# A nanobody against a HicB family antitoxin

How can a nanobody grip a surface that mixes exposed backbone, acidic side chains and greasy patches? The site on this Eubacteriales HicB family antitoxin spans a strand and a neighbouring helix, where a binder must satisfy polar groups while covering nonpolar ones. All structures and outcomes here come from prediction, and real binding may differ.

Target: MKNSDLLHYKGYTARPEYSVEDRVFYGTILGIDDMVDFQSESAKDLEEQFHKAVDDYLKFCAEIGKEPQKKYSGLFNVRIPPELHRELSLLAQAEGISLNKAVEQAIRTMVQS

Starting nanobody: EVQLVESGGGLVEAGGSLRLSCVASGLTFSDYYMAWFRQVPGQEREFVSHITDDGGVKYYADSVKGRFTISRDNAKNAMYLQMNELKPDDTAVYYCAAILATGKDGVVPGKIDFWGQGTQVTVSS

Predicted complex (target, then binder):
């Protein structure tokens, strides 16, 4: 994904797209669980709608007491059985890769299935 | 007198579709964000979706994203909710809500300027 293909505002990103069926430019805020769409008939005005969408999301979160989500950083904590931790560590060692890389490969296999 | 009138509710089998309408009178519709909330008896009203005054931004709760589509037609003073792939958990009274777009308040129950009377949606398994 090219950075030049993305809109950025206040730490959020979105990919602008065009809908032939609806004849509008549109996008969705990336990296949040809820869905926030924005659209415009004008490519020029689409970025303004993106800014409004982000500001609206932040205002809504503040009003309901929800911590606003940001784009996913790739950092998170897991807890697994110690025997699986040992087995994965040994496999990573045998393959000459880091434990983090082994976890990434396992996750990639699961999400691509 | 401001009135918000919902219609289009009913009984539908799981996996089916319904289209709700909300027609507004007594206000300048294009000055308002519009929203859908739903409520099961004995529970708090749950936010479903909202749409900005010009329709340029649409927000969907995680529980309905990808299945529900909000829209508005300012020329007809109407807002719609297309509900697809309905589940028994979607059973509720659905309320139309309006909040003045120029305010600093978010689309939350305590800040809504006007509510409709509600329309029942029942999804059978």
């Amino acid at each position: 994904m090219k950075n030049s293909d993305l809109l950025h505002y206040k730490g959020y990103t979105a990919r602008p797209e065009y809908s032939v069926e609806d004849r509008v430019f549109y996008g969705t805020i990336l990296g949040i669980d809820d869905m926030v769409d924005f659209q415009s008939e004008s490519a020029k005005d689409l970025e303004e709608q993106f800014h409004k969408a982000v500001d609206d999301y932040l205002k809504f979160c503040a009003e309901i007491g929800k911590e606003p989500q940001k784009k996913y950083s790739g950092l998170f904590n897991v807890r697994i059985p110690p025997e699986l931790h040992r087995e994965l560590s040994l496999l990573a060692q045998a393959e000459g890769i880091s434990l983090n890389k082994a976890v990434e490969q396992a996750i990639r296999t699961m999400v691509q299935s | 007198e401001v009135q918000l009138v919902e219609s289009g509710g009913g009984l539908v089998e799981a996996g089916g579709s319904l289209r709700l309408s909300c027609v507004a009178s007594g206000l300048t519709f294009s000055d308002y964000y519009m929203a859908w909330f739903r409520q099961v008896p004995g529970q708090e009203r749950e936010f479903v979706s909202h749409i900005t005054d010009d329709g340029g931004v649409k927000y969907y709760a995680d529980s309905v994203k990808g299945r529900f589509t909000i829209s508005r037609d300012n020329a007809k003073n109407a807002m719609y909710l297309q509900m697809n792939e309905l589940k028994p958990d979607d059973t509720a009274v659905y309320y139309c809500a309006a909040i003045l777009a120029t305010g600093k308040d978010g689309v939350v129950p305590g800040k809504i300027d006007f509510w409709g009377q509600g329309t029942q949606v029942t999804v059978s398994s």

Numbering runs sequentially along each chain, without an antibody scheme. Replacements are always in the nanobody, and each variant is built from and compared with the current lead, initially the starting sequence.

## CDR3 and the helix

Problem: Gly103→Leu and Gly106→Asp replace glycines that graze target Lys59 and, for Gly106, Glu63. How does the variant fare?

Solution: It comes out far behind in the prediction, with no reliable pose. Such faint contacts do not explain the drop.

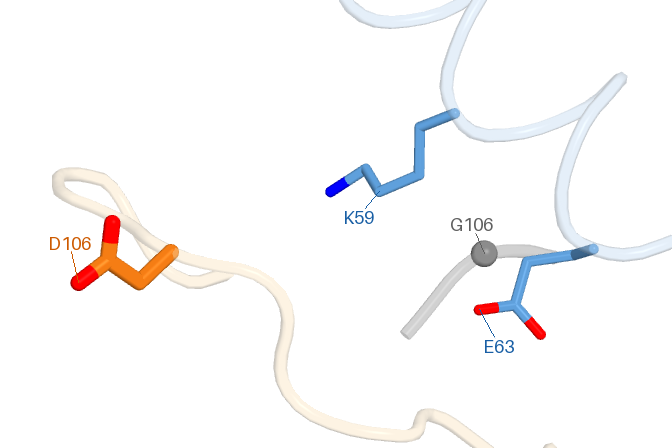
Gly106→Asp near target Lys59 and Glu63, with the old side chain gray, the new one orange and target residues blue. In every panel, a dashed line is a polar contact in that particular model; the discussion ignores those that don't recur across predictions.

## CDR2 and the strand

Problem: Lys58 pairs its backbone with target Asp37. Tyr59 hydrogen-bonds to target Asp34 and lies against Val36, Tyr57 and Phe60. What follows from Lys58→Arg with Tyr59→Arg?

Solution: The prediction puts this variant far ahead, making it the current lead. Arg58 keeps the backbone bond and adds packing and a salt bridge with Asp37; Arg59 keeps the packing and forms a salt bridge with Asp34. Matching these acids probably helps, though neither arginine is tested alone.

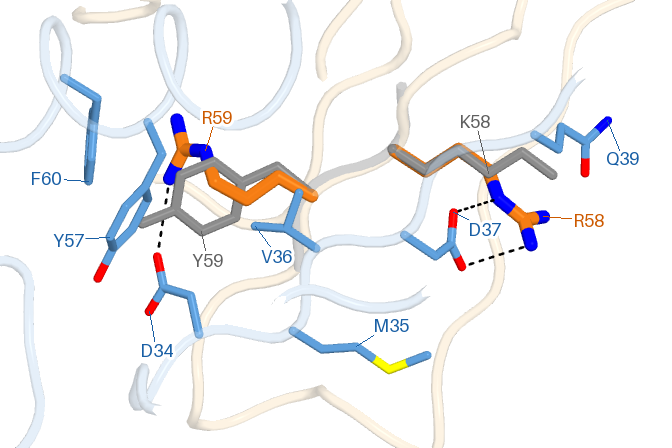
Tyr59→Arg and Lys58→Arg with target Asp34, Asp37, Tyr57 and Phe60.

Problem: Val57 touches target Ala53, Arg58 holds Asp37, Lys104 skims Lys59, and Val108 meets Phe60 and Glu63. What do Val57→Ile, Arg58→Lys, Lys104→Gly and Val108→Leu do together?

Solution: The variant lands far behind, without a dependable predicted pose. Lysine keeps the charge but lacks arginine's broad, forked tip, one possible cause among four.

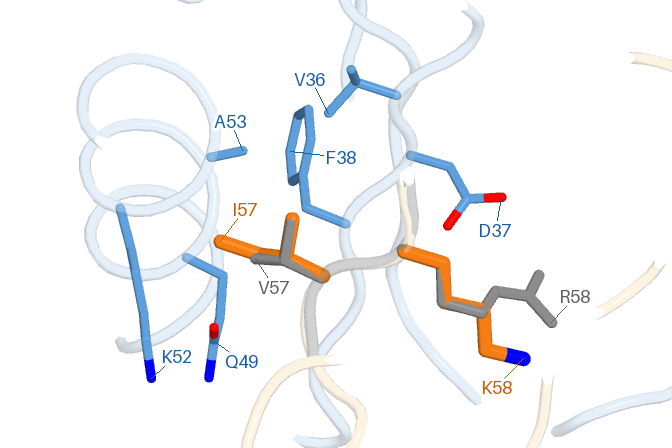
Val57→Ile and Arg58→Lys with target Asp37, Phe38 and Ala53.

Problem: Gly56→Leu, Val57→Ile and Arg59→Tyr alter a backbone partner of target Gln39, a contact with Ala53 and the salt bridge to Asp34, respectively. Ahead or behind?

Solution: Ahead in the prediction, and all three carry forward. Leu56 keeps the backbone bond and rests on Gln39 and Gln49, Ile57 adds Phe38 and Lys52, and Tyr59 hydrogen-bonds to Asp34 again. Nanobody His50 also regains a hydrogen bond to target Asp56, while Tyr33 and Thr52 lose contacts. Fuller packing between strand and helix plausibly accounts for the gain.

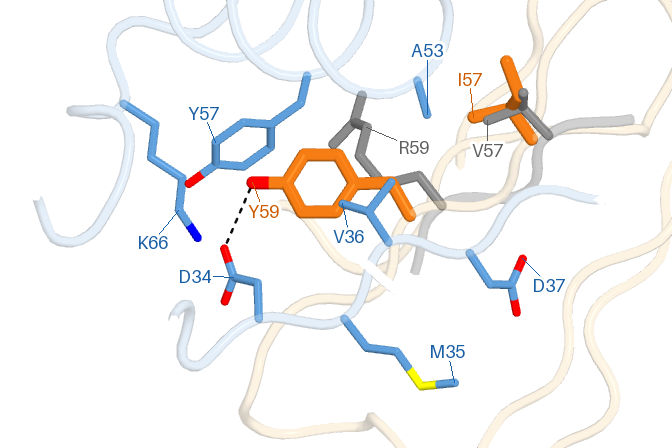
Arg59→Tyr and Val57→Ile with target Asp34, Val36, Ala53 and Tyr57.

Problem: Asp54 has no lasting target contact, while Arg58 pairs with target Asp37. How do Asp54→His and Arg58→Gln compare?

Solution: They fall far behind, and the prediction settles on no pose. Neutral glutamine cannot form the salt bridge, a likely cost, though histidine may contribute.

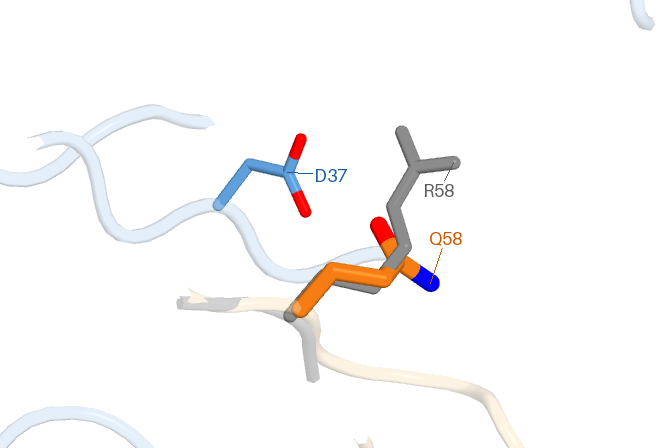
Arg58→Gln beside target Asp37.

## CDR2 and its neighbouring loops

Problem: Tyr59 hydrogen-bonds to target Asp34, Gly106 brushes Lys59, and Val108 leans on Glu63. What comes of Tyr59→Phe, Gly106→Glu and Val108→Arg?

Solution: The variant comes out about level in the prediction, so the current lead stays. Phe59 loses the hydrogen bond but keeps the packing, extending it to target Cys61 and Lys66. Glu106 finds no steady partner, while Arg108 and Gly110 make backbone hydrogen bonds with Glu63. Tyrosine's hydroxyl may be dispensable, unless these gains mask its loss.

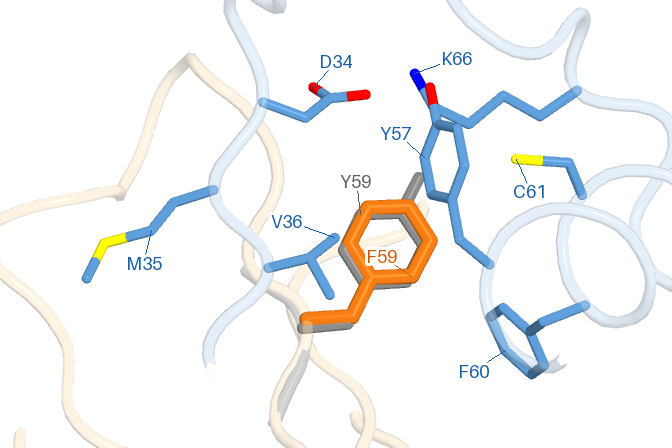
Tyr59→Phe among target Asp34, Val36, Tyr57, Phe60, Cys61 and Lys66.

Problem: Leu56 covers target Gln39 and Gln49, Arg58 engages Asp37, and Val107 has no regular partner. Where do Leu56→Gly, Arg58→Lys and Val107→Arg leave the design?

Solution: Far behind, with its predicted placement uncertain. Undoing two earlier replacements probably thins the packing along the strand, though Arg107's share is unknown.

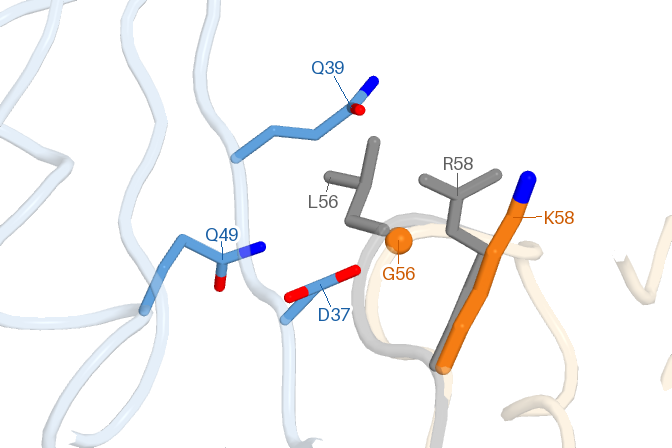
Leu56→Gly and Arg58→Lys with target Asp37, Gln39 and Gln49.

Problem: Leu56→Phe changes the residue on target Gln39 and Gln49, Tyr59→Asp the ring beside Asp34 and Phe60, and Ile99→Asp a residue without steady contacts. What is expected?

Solution: This variant comes out far behind and has no convincing pose. Asp59 would put a short acid beside Asp34 and uncover a nonpolar patch, a plausible penalty even though it is not isolated.

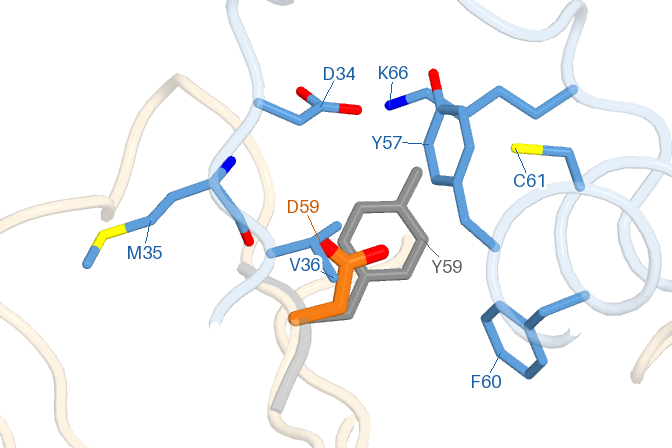
Tyr59→Asp with target Asp34, Val36, Tyr57 and Phe60.

Problem: Tyr33 just reaches target Asp56, while Arg58 and Tyr59 bond to Asp37 and Asp34. What happens with Tyr33→Trp, Arg58→Lys and Tyr59→Asp?

Solution: The prediction places it far behind and cannot dock it reliably. Disturbing two well-connected strand contacts seems a likelier cause than changing the marginal Tyr33.

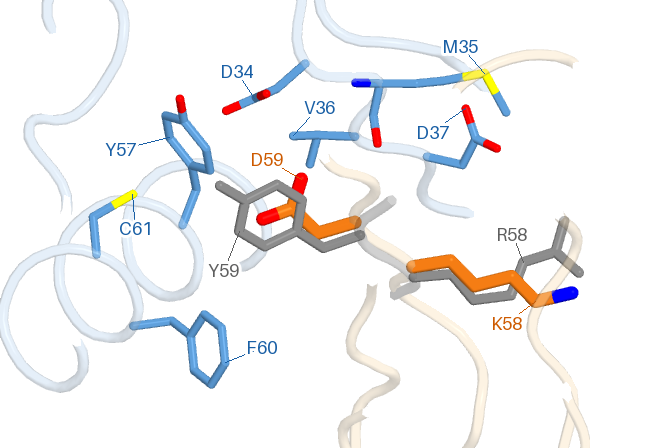
Tyr59→Asp and Arg58→Lys with target Asp34, Asp37, Tyr57 and Phe60.

## The rim and centre of the interface

Problem: Tyr33 and Gly106 lightly touch target Asp56 and Lys59, respectively; Thr102 and Gly103 make no steady contact. How do Tyr33→Asn, Thr102→Asn, Gly103→Asp and Gly106→Glu fare?

Solution: They come out ahead in the prediction and join the current lead. Asn33 grazes Asp56, Asn102 and Asp103 graze Lys59, and Glu106 has no fixed partner. Elsewhere, nanobody Ala35 gains packing on target Phe60, as do His50 and Thr52 on Asp56. The direct contacts explain little; the nanobody may simply sit more snugly on the helix.

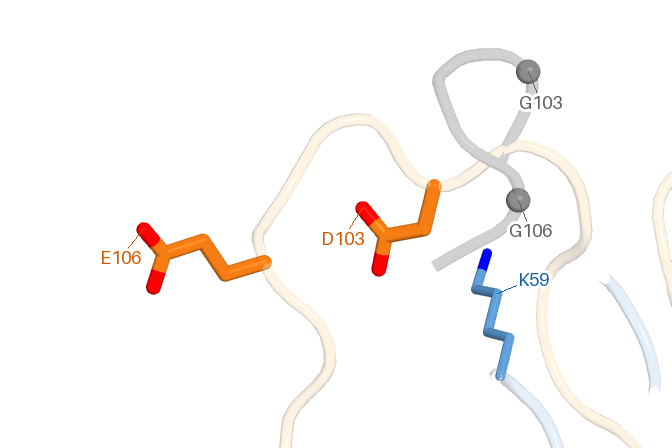
Gly106→Glu and Gly103→Asp near target Lys59.

Problem: Tyr59 fills the patch between target Asp34 and Phe60, and Lys111 shares a backbone hydrogen bond with Glu63. What is the effect of Tyr59→Arg with Lys111→Ser?

Solution: The pair ends far behind, with no trustworthy predicted pose. Arg59 featured in an earlier lead, so either its fit depends on its neighbours or Ser111 unsettles CDR3.

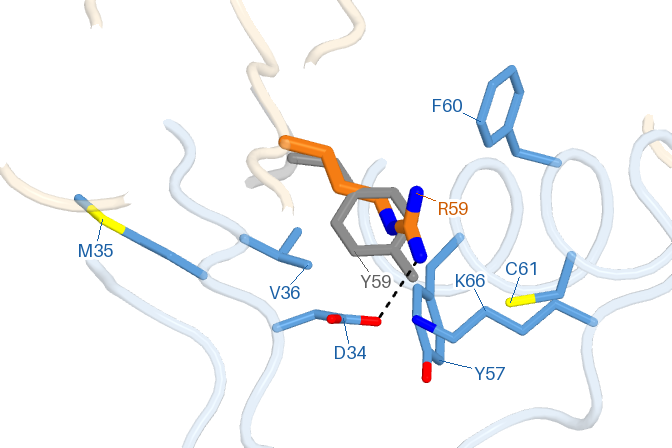
Tyr59→Arg with target Asp34, Val36, Tyr57 and Phe60.

Problem: Leu56 lies on target Gln39, Arg58 on Asp37 and Ile99 on Phe60, while Lys104 has no steady partner. What about Leu56→Asn, Arg58→Thr, Ile99→Gly and Lys104→Ser?

Solution: This variant comes out far behind in the prediction. Both backbone bonds to the strand survive, and Asn56 adds a hydrogen bond to Gln39. However, Thr58 loses the salt bridge and packing, Gly99 leaves Phe60, and Ser104 stays unengaged. These losses apparently outweigh the gains, which include nanobody Phe37 reaching target Phe60 and Pro109 reaching Ala62.

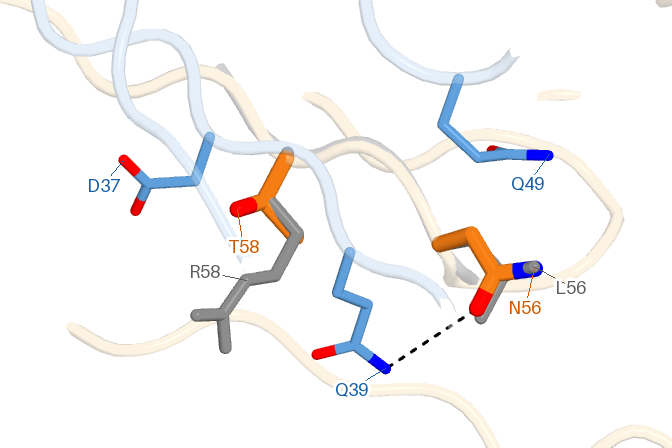
Leu56→Asn and Arg58→Thr with target Asp37, Gln39 and Gln49.

Problem: Ile57 nestles against target Phe38, Lys52 and Ala53, and Tyr59 bonds to Asp34. Where do Ile57→Val and Tyr59→Glu land?

Solution: Far behind, with the predicted pose in doubt. Valine served in earlier leads, so suspicion falls mainly on glutamate, which could repel Asp34 and cover the nonpolar patch poorly.

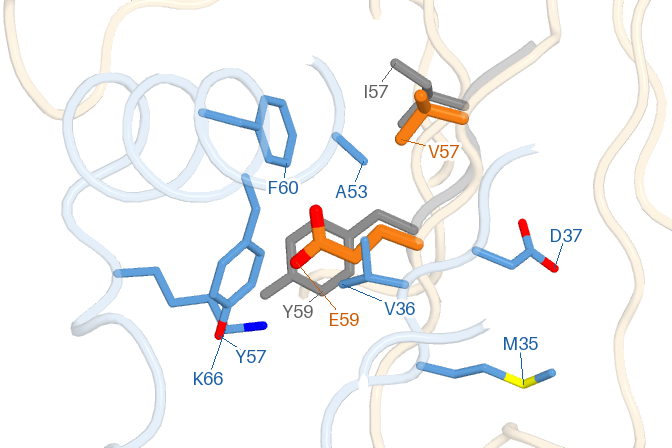
Tyr59→Glu and Ile57→Val with target Val36, Ala53, Tyr57 and Phe60.

Problem: Ala35 touches target Phe60, Ile57 meets Phe38, Lys52 and Ala53, Val107 skims Lys59 and Ala62, and Gly110 bonds to Glu63's backbone. What results from Ala35→Tyr, Ile57→Asn, Val107→Met and Gly110→Arg?

Solution: The variant drops far behind, and no firm pose is predicted. Tyrosine may crowd Phe60, and polar asparagine may suit its nonpolar neighbours badly, but the four effects cannot be separated.

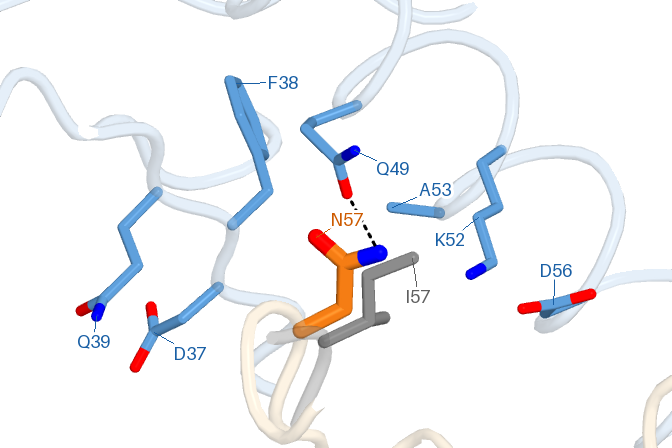
Ile57→Asn with target Phe38, Lys52 and Ala53.

Problem: Thr52 rests on target Asp56, Gly110 pairs with Glu63's backbone, and Ile112 brushes Ile64. How do Thr52→Ile, Gly110→Ser and Ile112→Asn compare?

Solution: The prediction is roughly a tie, and the current lead stands. Ile52 still packs on Asp56, Ser110 gives up the hydrogen bond, and Asn112 makes no steady contact. This edge appears fairly tolerant.

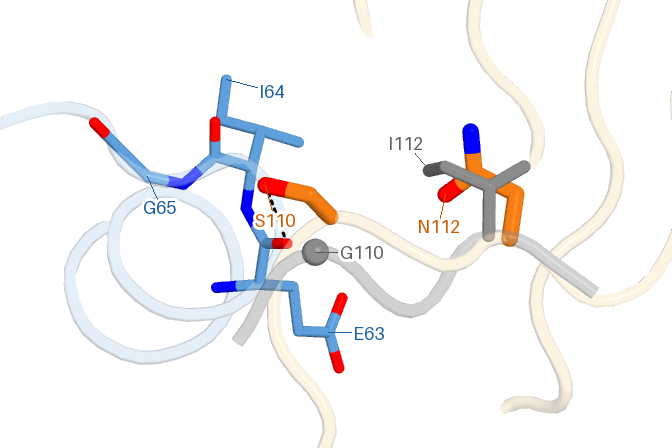
Gly110→Ser and Ile112→Asn near target Glu63, Ile64 and Gly65.

Problem: His50 hydrogen-bonds to target Asp56 and touches Phe60, while Tyr59 bonds to Asp34 and covers the adjoining patch. What do His50→Thr and Tyr59→Trp bring?

Solution: They come out far behind in the prediction. Trp59 keeps tyrosine's contacts and adds target Lys66, but Thr50 loses its hold on the target. Nanobody Ala35 and Thr52 also lose packing, although Phe37 and Leu56 gain some. Losing histidine is the likelier cause, but tryptophan's bulk could also shift the fit.

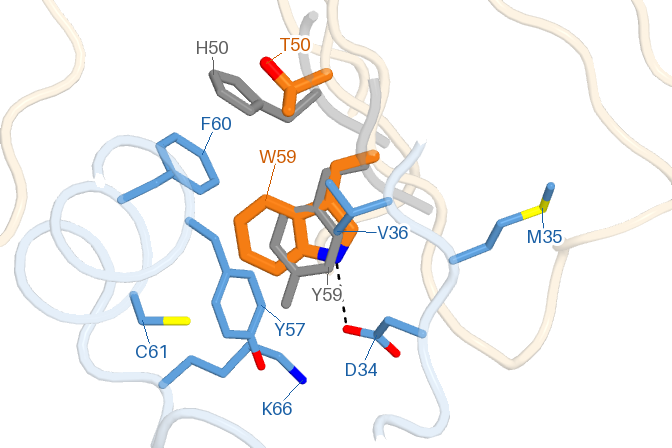
Tyr59→Trp and His50→Thr with target Asp34, Tyr57, Phe60 and Lys66.

## What the target asks of a binder

The best design carries Tyr33→Asn, Gly56→Leu, Val57→Ile, Lys58→Arg, Thr102→Asn, Gly103→Asp and Gly106→Glu. It comes out far ahead of the start, with a confidently predicted interface.

Final nanobody: EVQLVESGGGLVEAGGSLRLSCVASGLTFSDYNMAWFRQVPGQEREFVSHITDDGLIRYYADSVKGRFTISRDNAKNAMYLQMNELKPDDTAVYYCAAILANDKDEVVPGKIDFWGQGTQVTVSS

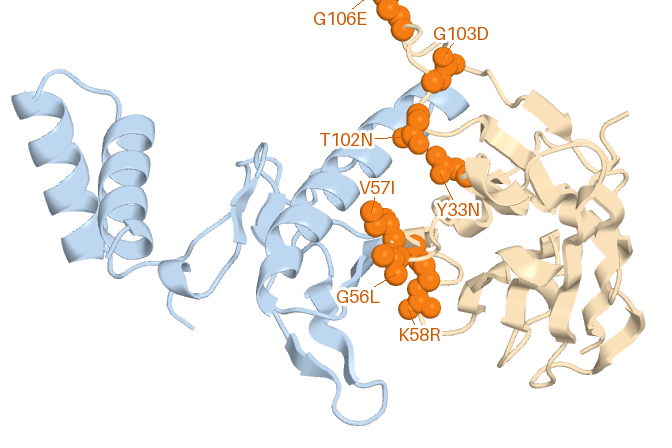
The final complex, with the target pale blue, the nanobody pale orange and side chains that differ from the start as orange spheres.

The predictions favor backbone pairing of nanobody positions 56, 58 and 60 with target Gln39, Asp37 and Met35, supported by well-matched side chains. Arginine at 58 is the clearest preference: every variant replacing it falls far behind, though always alongside other replacements. Leu56 and Ile57 supply nonpolar bulk against target Gln39, Phe38 and Ala53. Position 59 suits an aromatic ring over target Val36, Tyr57 and Phe60, with tyrosine also reaching Asp34.

On the helix, the predictions favor keeping nanobody His50 against target Asp56, and surrounding target Phe60 with Ala35, Phe47 and Ile99. The CDR3 rim accepts polar and acidic residues near target Lys59. The changes to avoid are an acid at nanobody position 59, loss of Arg58 or His50, and stripping nonpolar cover from target Phe60.